# Fitting a minibinder to a Psychrobacter head-tail connector protein

A methionine sat in the middle of this site, on a helix of the target, a head-tail connector protein from Psychrobacter. Nonpolar side chains surrounded it, with charged and polar ones farther out. The binder was a helical miniprotein of 87 residues. Every structure and outcome here came from a model's prediction, and none from an experiment.

The target sequence, possibly a single domain, was: MAWVTLEEVKHHLRYDDDANDATLTMFIAAADSAINRYIDKDTPATGHDDIKVAALMLVGYFDDNRNVDNTAPTNGNYLPQPVVALLYPYRTPVVT

The starting binder was: SAQAMINFRQRLLPYLQQVLARPEGSSLPDLKQFLMFARLALRMLDRLKEDNPGDERVQREAEELMREFREVEREFERIIREVEAAQ

Predicted starting complex, target first:
Amino acid sequence: MAWVTLEEVKHHLRYDDDANDATLTMFIAAADSAINRYIDKDTPATGHDDIKVAALMLVGYFDDNRNVDNTAPTNGNYLPQPVVALLYPYRTPVVT
Amino acid sequence: SAQAMINFRQRLLPYLQQVLARPEGSSLPDLKQFLMFARLALRMLDRLKEDNPGDERVQREAEELMREFREVEREFERIIREVEAAQ
């Protein structure tokens, strides 16, 4: 599932040209993948805006960490703890 | 949107404040990550104010949250400097 568009990301990160579109598109794909692995697939529409906020923050995090020394993994398997705090309501706790 | 302010007030800000209450439980890389997220929240709140210039509730609530996140940012910066100086 895709949570944010390139235009939304460019708006929030204040990009006004196309020079970074390919990089931002890659970050969006990574953010969507990481989020979709974390949240329940049946997330109600009422949670959609919360998830978009988390996606925008995660893309912003990736964008700030382009340098190899500071780069978080962009493979879609990693969520920073602050992003988890935003998404926690949309993950069903494992109860056994 | 207004949902972002609700999330920041109810989830992100309390989480970061809880970390600041026990900073010794966080590694230096984690503290730096938390600082980055405080700064990201400030950028999003600033953008929200720009997108809603005639909405006094948004202006007031976003400003209040930004003051809290600036305090959090300042605290993380101080702790990081102290940890780095101790190395």
């Amino acid at each position: 599932m895709a949570w944010v568009t390139l235009e939304e990301v460019k708006h929030h990160l204040r990009y006004d040209d196309d020079a970074n579109d390919a990089t931002l598109t890659m970050f969006i794909a990574a953010a969507d993948s990481a989020i979709n692995r974390y949240i329940d697939k049946d997330t109600p529409a009422t949670g959609h805006d919360d998830i978009k906020v988390a996606a925008l923050m995660l893309v912003g995090y990736f964008d700030d960490n382009r340098n190899v020394d500071n780069t978080a993994p962009t493979n879609g398997n990693y969520l920073p703890q602050p992003v988890v705090a935003l998404l926690y309501p949309y993950r069903t706790p494992v109860v056994t | 949107s207004a949902q972002a302010m609700i999330n920041f007030r109810q989830r992100l800000l309390p989480y970061l404040q809880q970390v600041l209450a026990r900073p010794e439980g966080s590694s230096l890389p984690d503290l730096k990550q938390f600082l980055m997220f405080a700064r990201l929240a400030l950028r999003m709140l600033d953008r929200l104010k720009e997108d809603n210039p005639g909405d006094e509730r948004v202006q007031r609530e976003a400003e209040e949250l930004m003051r809290e996140f600036r305090e959090v940012e300042r605290e993380f910066e101080r702790i990081i400097r102290e940890v780095e100086a101790a190395q």

That methionine was the target's Met57, and the binder's Phe8, Phe37, Leu40 and Met44 gathered around it. The binder's first helix ran past the target's Asp50, Val53 and Leu86, while its second stretched from the target's Pro82 and Tyr61 to His11 and Arg14. A script chose edits to the binder, and each mutant was built from the running best and compared with it.

## The two binding helices

Leu12Met, on the first helix, left predicted affinity about where it was. Leucine had touched the target's Pro82, and the longer methionine also reached Met57 and Leu86. However, the binder's Gln3 lost its hydrogen bond to the target's Asp50, so gains and losses may have cancelled. The starting design remained the running best.

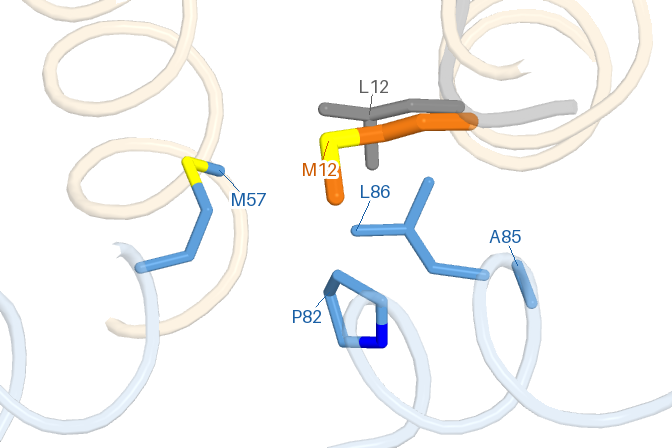
Leu12Met is shown beside the target's Met57, Pro82, Ala85 and Leu86, with the old side chain gray, the new one orange and target residues blue. These views use one predicted model apiece and draw its polar contacts as dashes; the discussion ignores those that don't recur across predictions.

Leu42Ile, on the second helix, was favored by the calculation and became the running best. Neither side chain kept up contact with the target, and the binder's Gln33 actually lost a hydrogen bond to the target's Tyr78. The contacts did not explain the gain, though altered packing within the binder was one possibility.

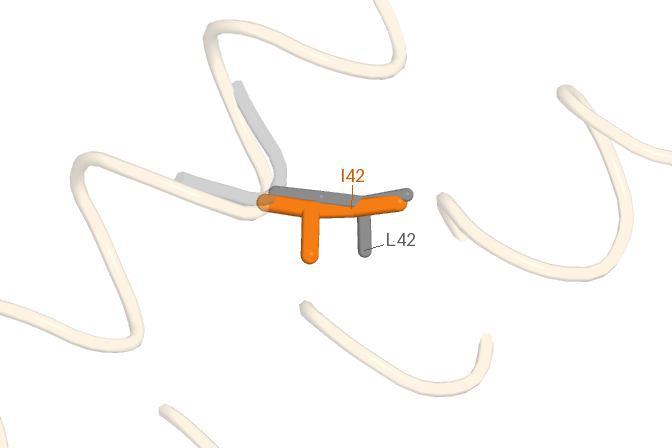
Leu42Ile is shown with no target residue near enough to draw.

Arg47Asn ranked about level with the running best and was set aside. Arginine had hydrogen-bonded to the target's His11 while holding its positive charge near the target's Arg14. The shorter, neutral asparagine bonded to His12 and Arg14 instead, apparently trading one workable polar arrangement for another.

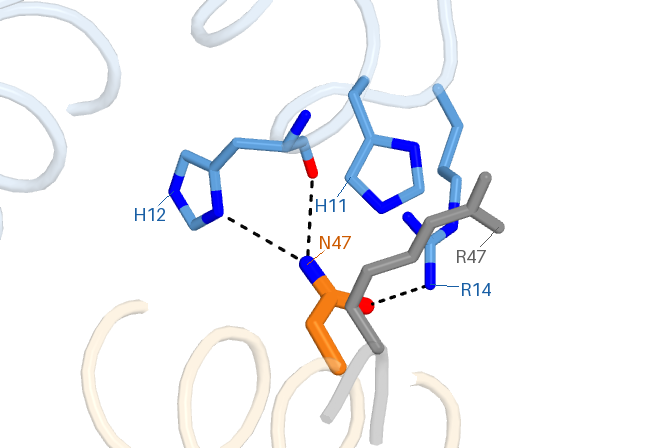
Arg47Asn is shown with the target's His11, His12 and Arg14.

## Around the target's Tyr61 and Pro82

Asn7His, Phe37Ile and Asp46Ser together were strongly disfavored, and the model could not place this mutant reliably. The binder's Asn7 had hydrogen-bonded to the target's Asp50, and its Asp46 had formed a salt bridge with Arg14. Phe37 had filled the space among the target's Met57, Tyr61, Pro80, Pro82 and Val83. Shrinking it plausibly left a gap, but no edit could be blamed alone.

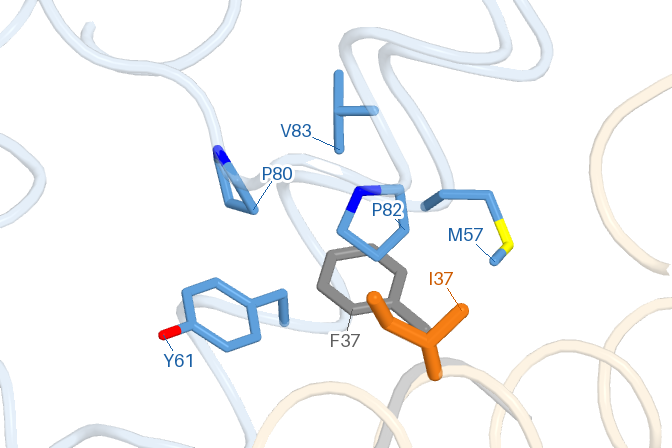
Phe37Ile, laid onto the earlier pose, is shown among the target's Met57, Tyr61, Pro80, Pro82 and Val83.

With Gln33Leu, predicted affinity decreased sharply. Glutamine had rested against the target's Tyr61 and Pro80 and hydrogen-bonded to Tyr61. Leucine kept both neighbors and added Pro82, but its side chain could make no hydrogen bond. This suggested that the position needed a polar tip more than extra nonpolar contact.

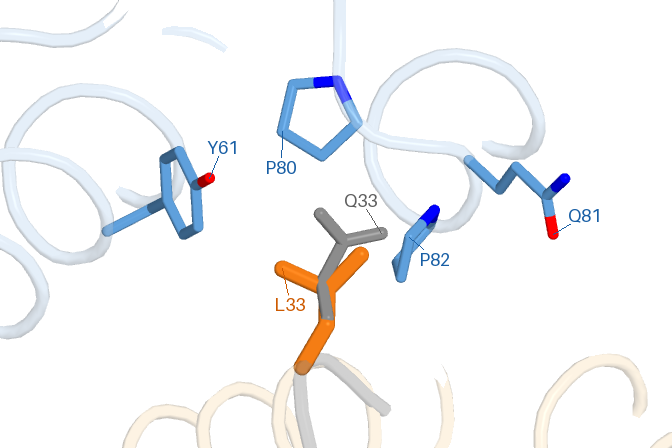
Gln33Leu is shown with the target's Tyr61, Pro80, Gln81 and Pro82.

The Met36Ser mutant was predicted to bind more tightly and took over as the running best, carrying Ile42 with it. Methionine had lain across the target's Tyr61, Asp64 and Asn65, whereas serine touched only Tyr61. The binder's Gln33 also regained its bond to the target's Tyr78. A long, greasy side chain may have been a poor neighbor for an aspartate and an asparagine, which prefer water or polar partners.

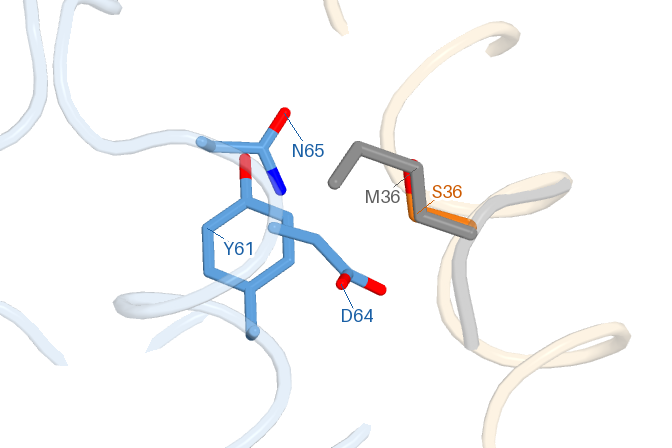
Met36Ser is shown beside the target's Tyr61, Asp64 and Asn65.

Phe34Ile, Phe37Ala and Ala41Trp, made together, ranked far worse and yielded no trustworthy docking. The binder's Phe34 had covered the target's Pro82, Phe37 had occupied the neighboring hollow, and Ala41 had just grazed Met57. Removing both rings while adding a bulky tryptophan probably spoiled the fit, though the separate effects were unknown.

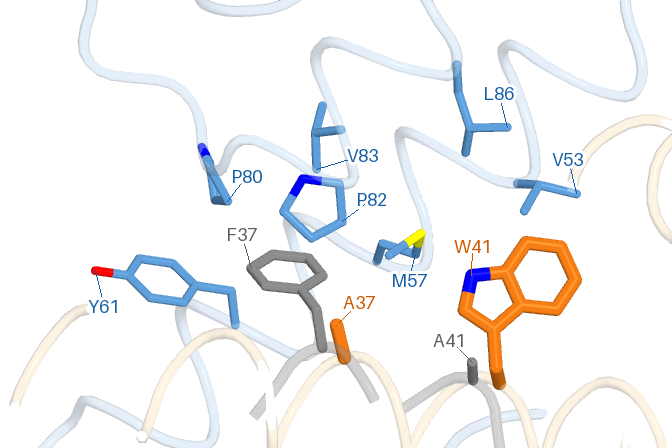
Phe37Ala and Ala41Trp are shown with target residues including Val53, Met57, Tyr61, Pro82 and Leu86.

## The flanks of the central patch

Predicted affinity increased with Gln3Arg, Met5His and Asp30Tyr, and all three joined the running best. Gln3 had hydrogen-bonded to the target's Asp50, but arginine found no lasting partner. Positions 5 and 30, previously out of contact, now engaged the target: His5 met Val53, and Tyr30 met Gln81.

The first helix also settled differently. The binder's Phe8 reached the target's Ala54 and its Arg9 reached Met57, while Leu12 left Pro82. The new contacts or this reseating may have helped, but the credit belonged to the set.

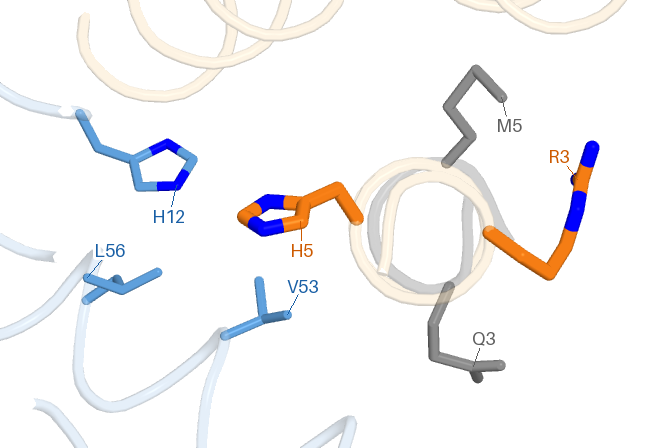
Gln3Arg and Met5His are shown near the target's His12, Val53 and Leu56, with the old binder laid onto the new pose.

His5Met, Ser36Met and Glu75Arg in combination were expected to hurt badly. Position 5 let go of the target's Val53, and Met36 again pressed against Asp64. The new contacts of the binder's Phe8 and Arg9 vanished too. Position 75, on the third helix, stayed clear of the target with either charge. The result fitted the earlier preference for Ser36 without isolating it.

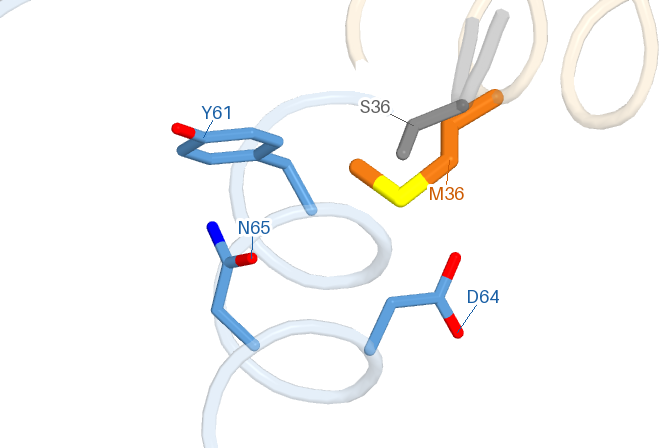
Ser36Met is shown with the target's Tyr61, Asp64 and Asn65.

## From the target's His11 to its Met57

Asp51Tyr made no appreciable difference to the ranking and was not kept. Aspartate had both touched and hydrogen-bonded to the target's His11, while tyrosine only leaned against it. Either that bond was worth little or contact with the ring made up for it.

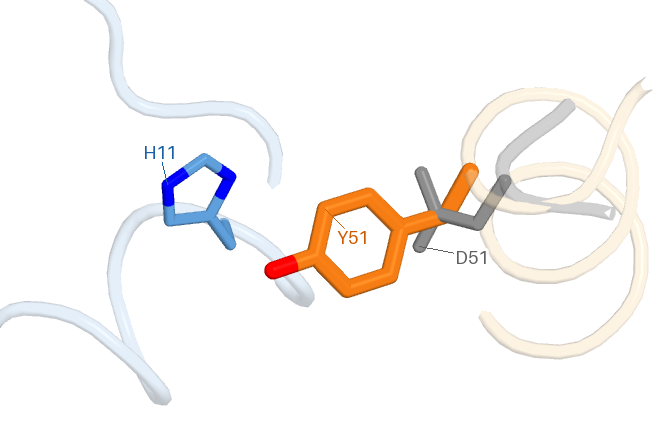
Asp51Tyr is shown next to the target's His11.

The mutant carrying Phe8Leu, Arg47His and Glu50Pro was predicted to bind much more weakly. Phe8 had spanned the target's Asp50, Val53, Ala54, Met57 and Leu86, but leucine merely brushed Val53. His47 kept a bond to the target's His11 backbone and added one to Arg14. Proline removed the salt bridge from the binder's Glu50 to Arg14 and may have distorted the helix. The edits at 8 and 50 were the likelier causes.

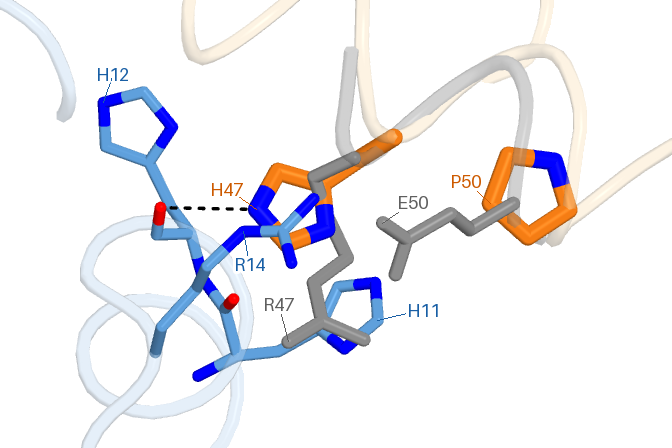
Arg47His and Glu50Pro are shown with the target's His11, His12 and Arg14.

The calculation also heavily disfavored Phe8Leu combined with Ala41Asn and Arg47Ser, leaving the binding geometry uncertain. Besides shrinking position 8, this mutant put a polar amide where alanine had bordered the target's Met57, and removed the arginine that had reached His11. Since asparagine had been tolerated at 47, the two central edits looked more suspect.

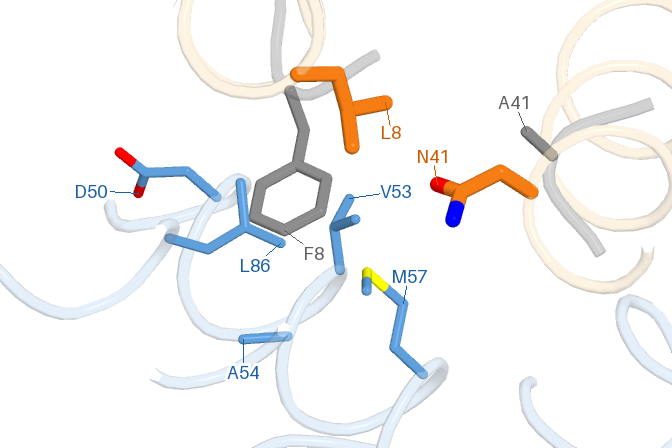
Phe8Leu and Ala41Asn are shown with the target's Asp50, Val53, Ala54, Met57 and Leu86.

## The periphery and the nonpolar center

Ala21Gln was neutral in the calculation, so the running best stood. Both side chains lay away from the target on the first helix, where the added amide presumably met only water.

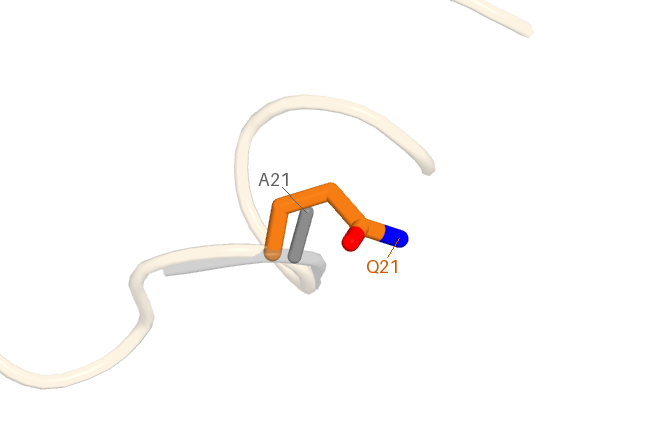
Ala21Gln is shown without target residues, none being close by.

Phe8Tyr, Phe37Ile and Leu40His jointly lowered predicted affinity by a wide margin, and the binder docked differently. Tyr8 left the target's Val53 and Met57 for Pro89 and Tyr90, bonding to the Leu86 backbone. Ile37 lost the target's Tyr61, Pro80 and Val83. Leu40 had covered the target's Met57, Gly60 and Tyr61, but histidine bonded to Asp50 instead. Polar groups placed on the nonpolar face seemed to have found partners at the cost of the original fit.

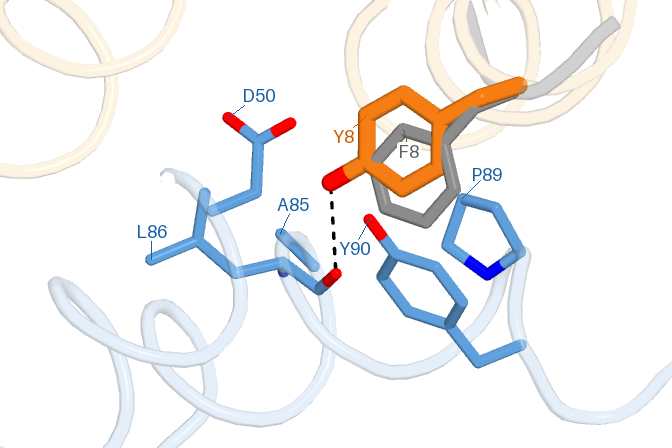
Phe8Tyr is shown with the target's Asp50, Ala85, Leu86, Pro89 and Tyr90, the old binder laid onto the new pose.

## Beside the target's Asp64 and Gln81

His5Met, Tyr30Asp and Ser36Met, all returns to starting residues, ranked worse as a group. The contacts with the target's Val53 from position 5 and Gln81 from position 30 disappeared, and Met36 again lay against Asp64 and Asn65. The binder's Arg3 gained a salt bridge to the target's Asp50, which evidently did not make up the difference.

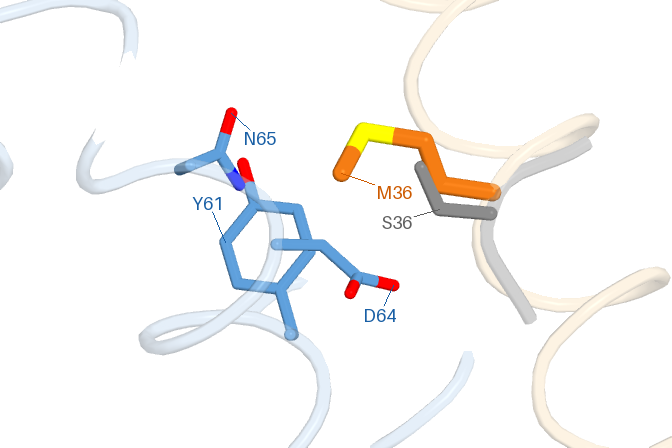
Ser36Met is shown alongside the target's Tyr61, Asp64 and Asn65.

A mutant with Leu12Lys, Gln33Arg and Phe37Ile was strongly disfavored, and no dependable complex emerged. Leu12 had by now nestled against the target's Met57 and Leu86, an awkward place for a charge. Gln33 had been bonding to the backbone of the target's Gln81, and Phe37 had still filled its hollow. Any of the three edits could have disrupted the fit.

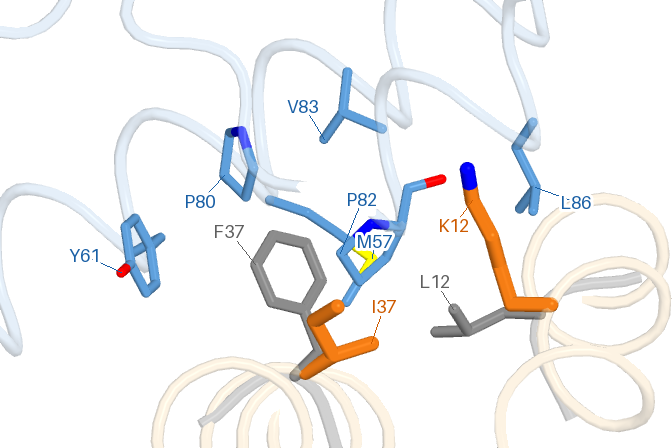
Phe37Ile and Leu12Lys, laid onto the earlier pose, are shown with target residues including Met57, Tyr61, Pro82 and Leu86.

Tyr30Phe was predicted to bind more weakly. Phenylalanine kept tyrosine's contact with the target's Gln81 and added Ala72, while the binder's Tyr15 lost touch with the target's Leu86. The missing hydroxyl may have suited this polar edge, although it had shown no hydrogen bond to the target, so the contacts left the reason unsettled.

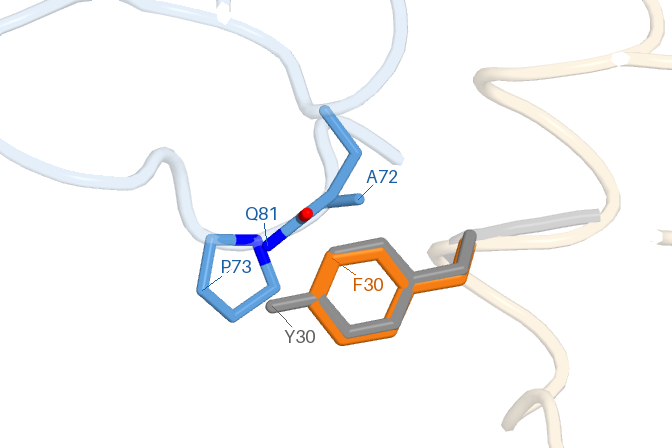
Tyr30Phe is shown with the target's Ala72, Pro73 and Gln81.

## The whole interface

The best design overall carried Gln3Arg, Met5His, Asp30Tyr, Met36Ser and Leu42Ile. It ranked far better than the start, and the model was confident of its interface.

Its sequence was: SARAHINFRQRLLPYLQQVLARPEGSSLPYLKQFLSFARLAIRMLDRLKEDNPGDERVQREAEELMREFREVEREFERIIREVEAAQ

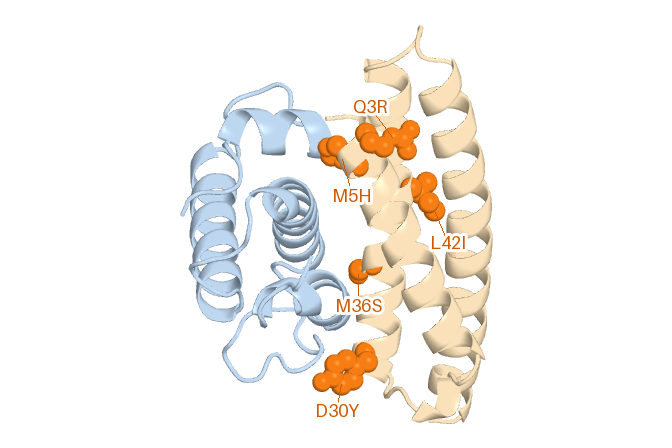
The final complex is shown with the target pale blue, the binder pale orange and the side chains that differ from the start as orange spheres.

The predictions favored a large nonpolar face over the target's Met57 and its neighbors Val53, Tyr61, Pro82 and Leu86. The binder's Phe8 and Phe37 carried this face, supported by Leu12, Tyr15, Phe34, Leu40 and Met44. Every mutant that replaced Phe8 or Phe37 ranked far worse, although each included other edits.

At the edges, the calculation preferred a hydrogen-bonding glutamine at binder position 33, a small serine at 36 and tyrosine over phenylalanine at 30. His5 and Arg3 were supported only as part of a group, and Ile42 was favored for no visible reason. Salt bridges ran from the binder's Arg11 to the target's Asp50, from Arg43 to Asp64, and from Asp46 and Glu50 to Arg14, though none was tested alone. Binder positions 47 and 51 tolerated alternatives.

On this evidence, the predictions favored avoiding smaller side chains at 8 and 37, polar or charged groups facing the target's Met57, and proline in the binding helices. They also argued against purely nonpolar replacements at 30, 33 and 36, even when these touched more of the target.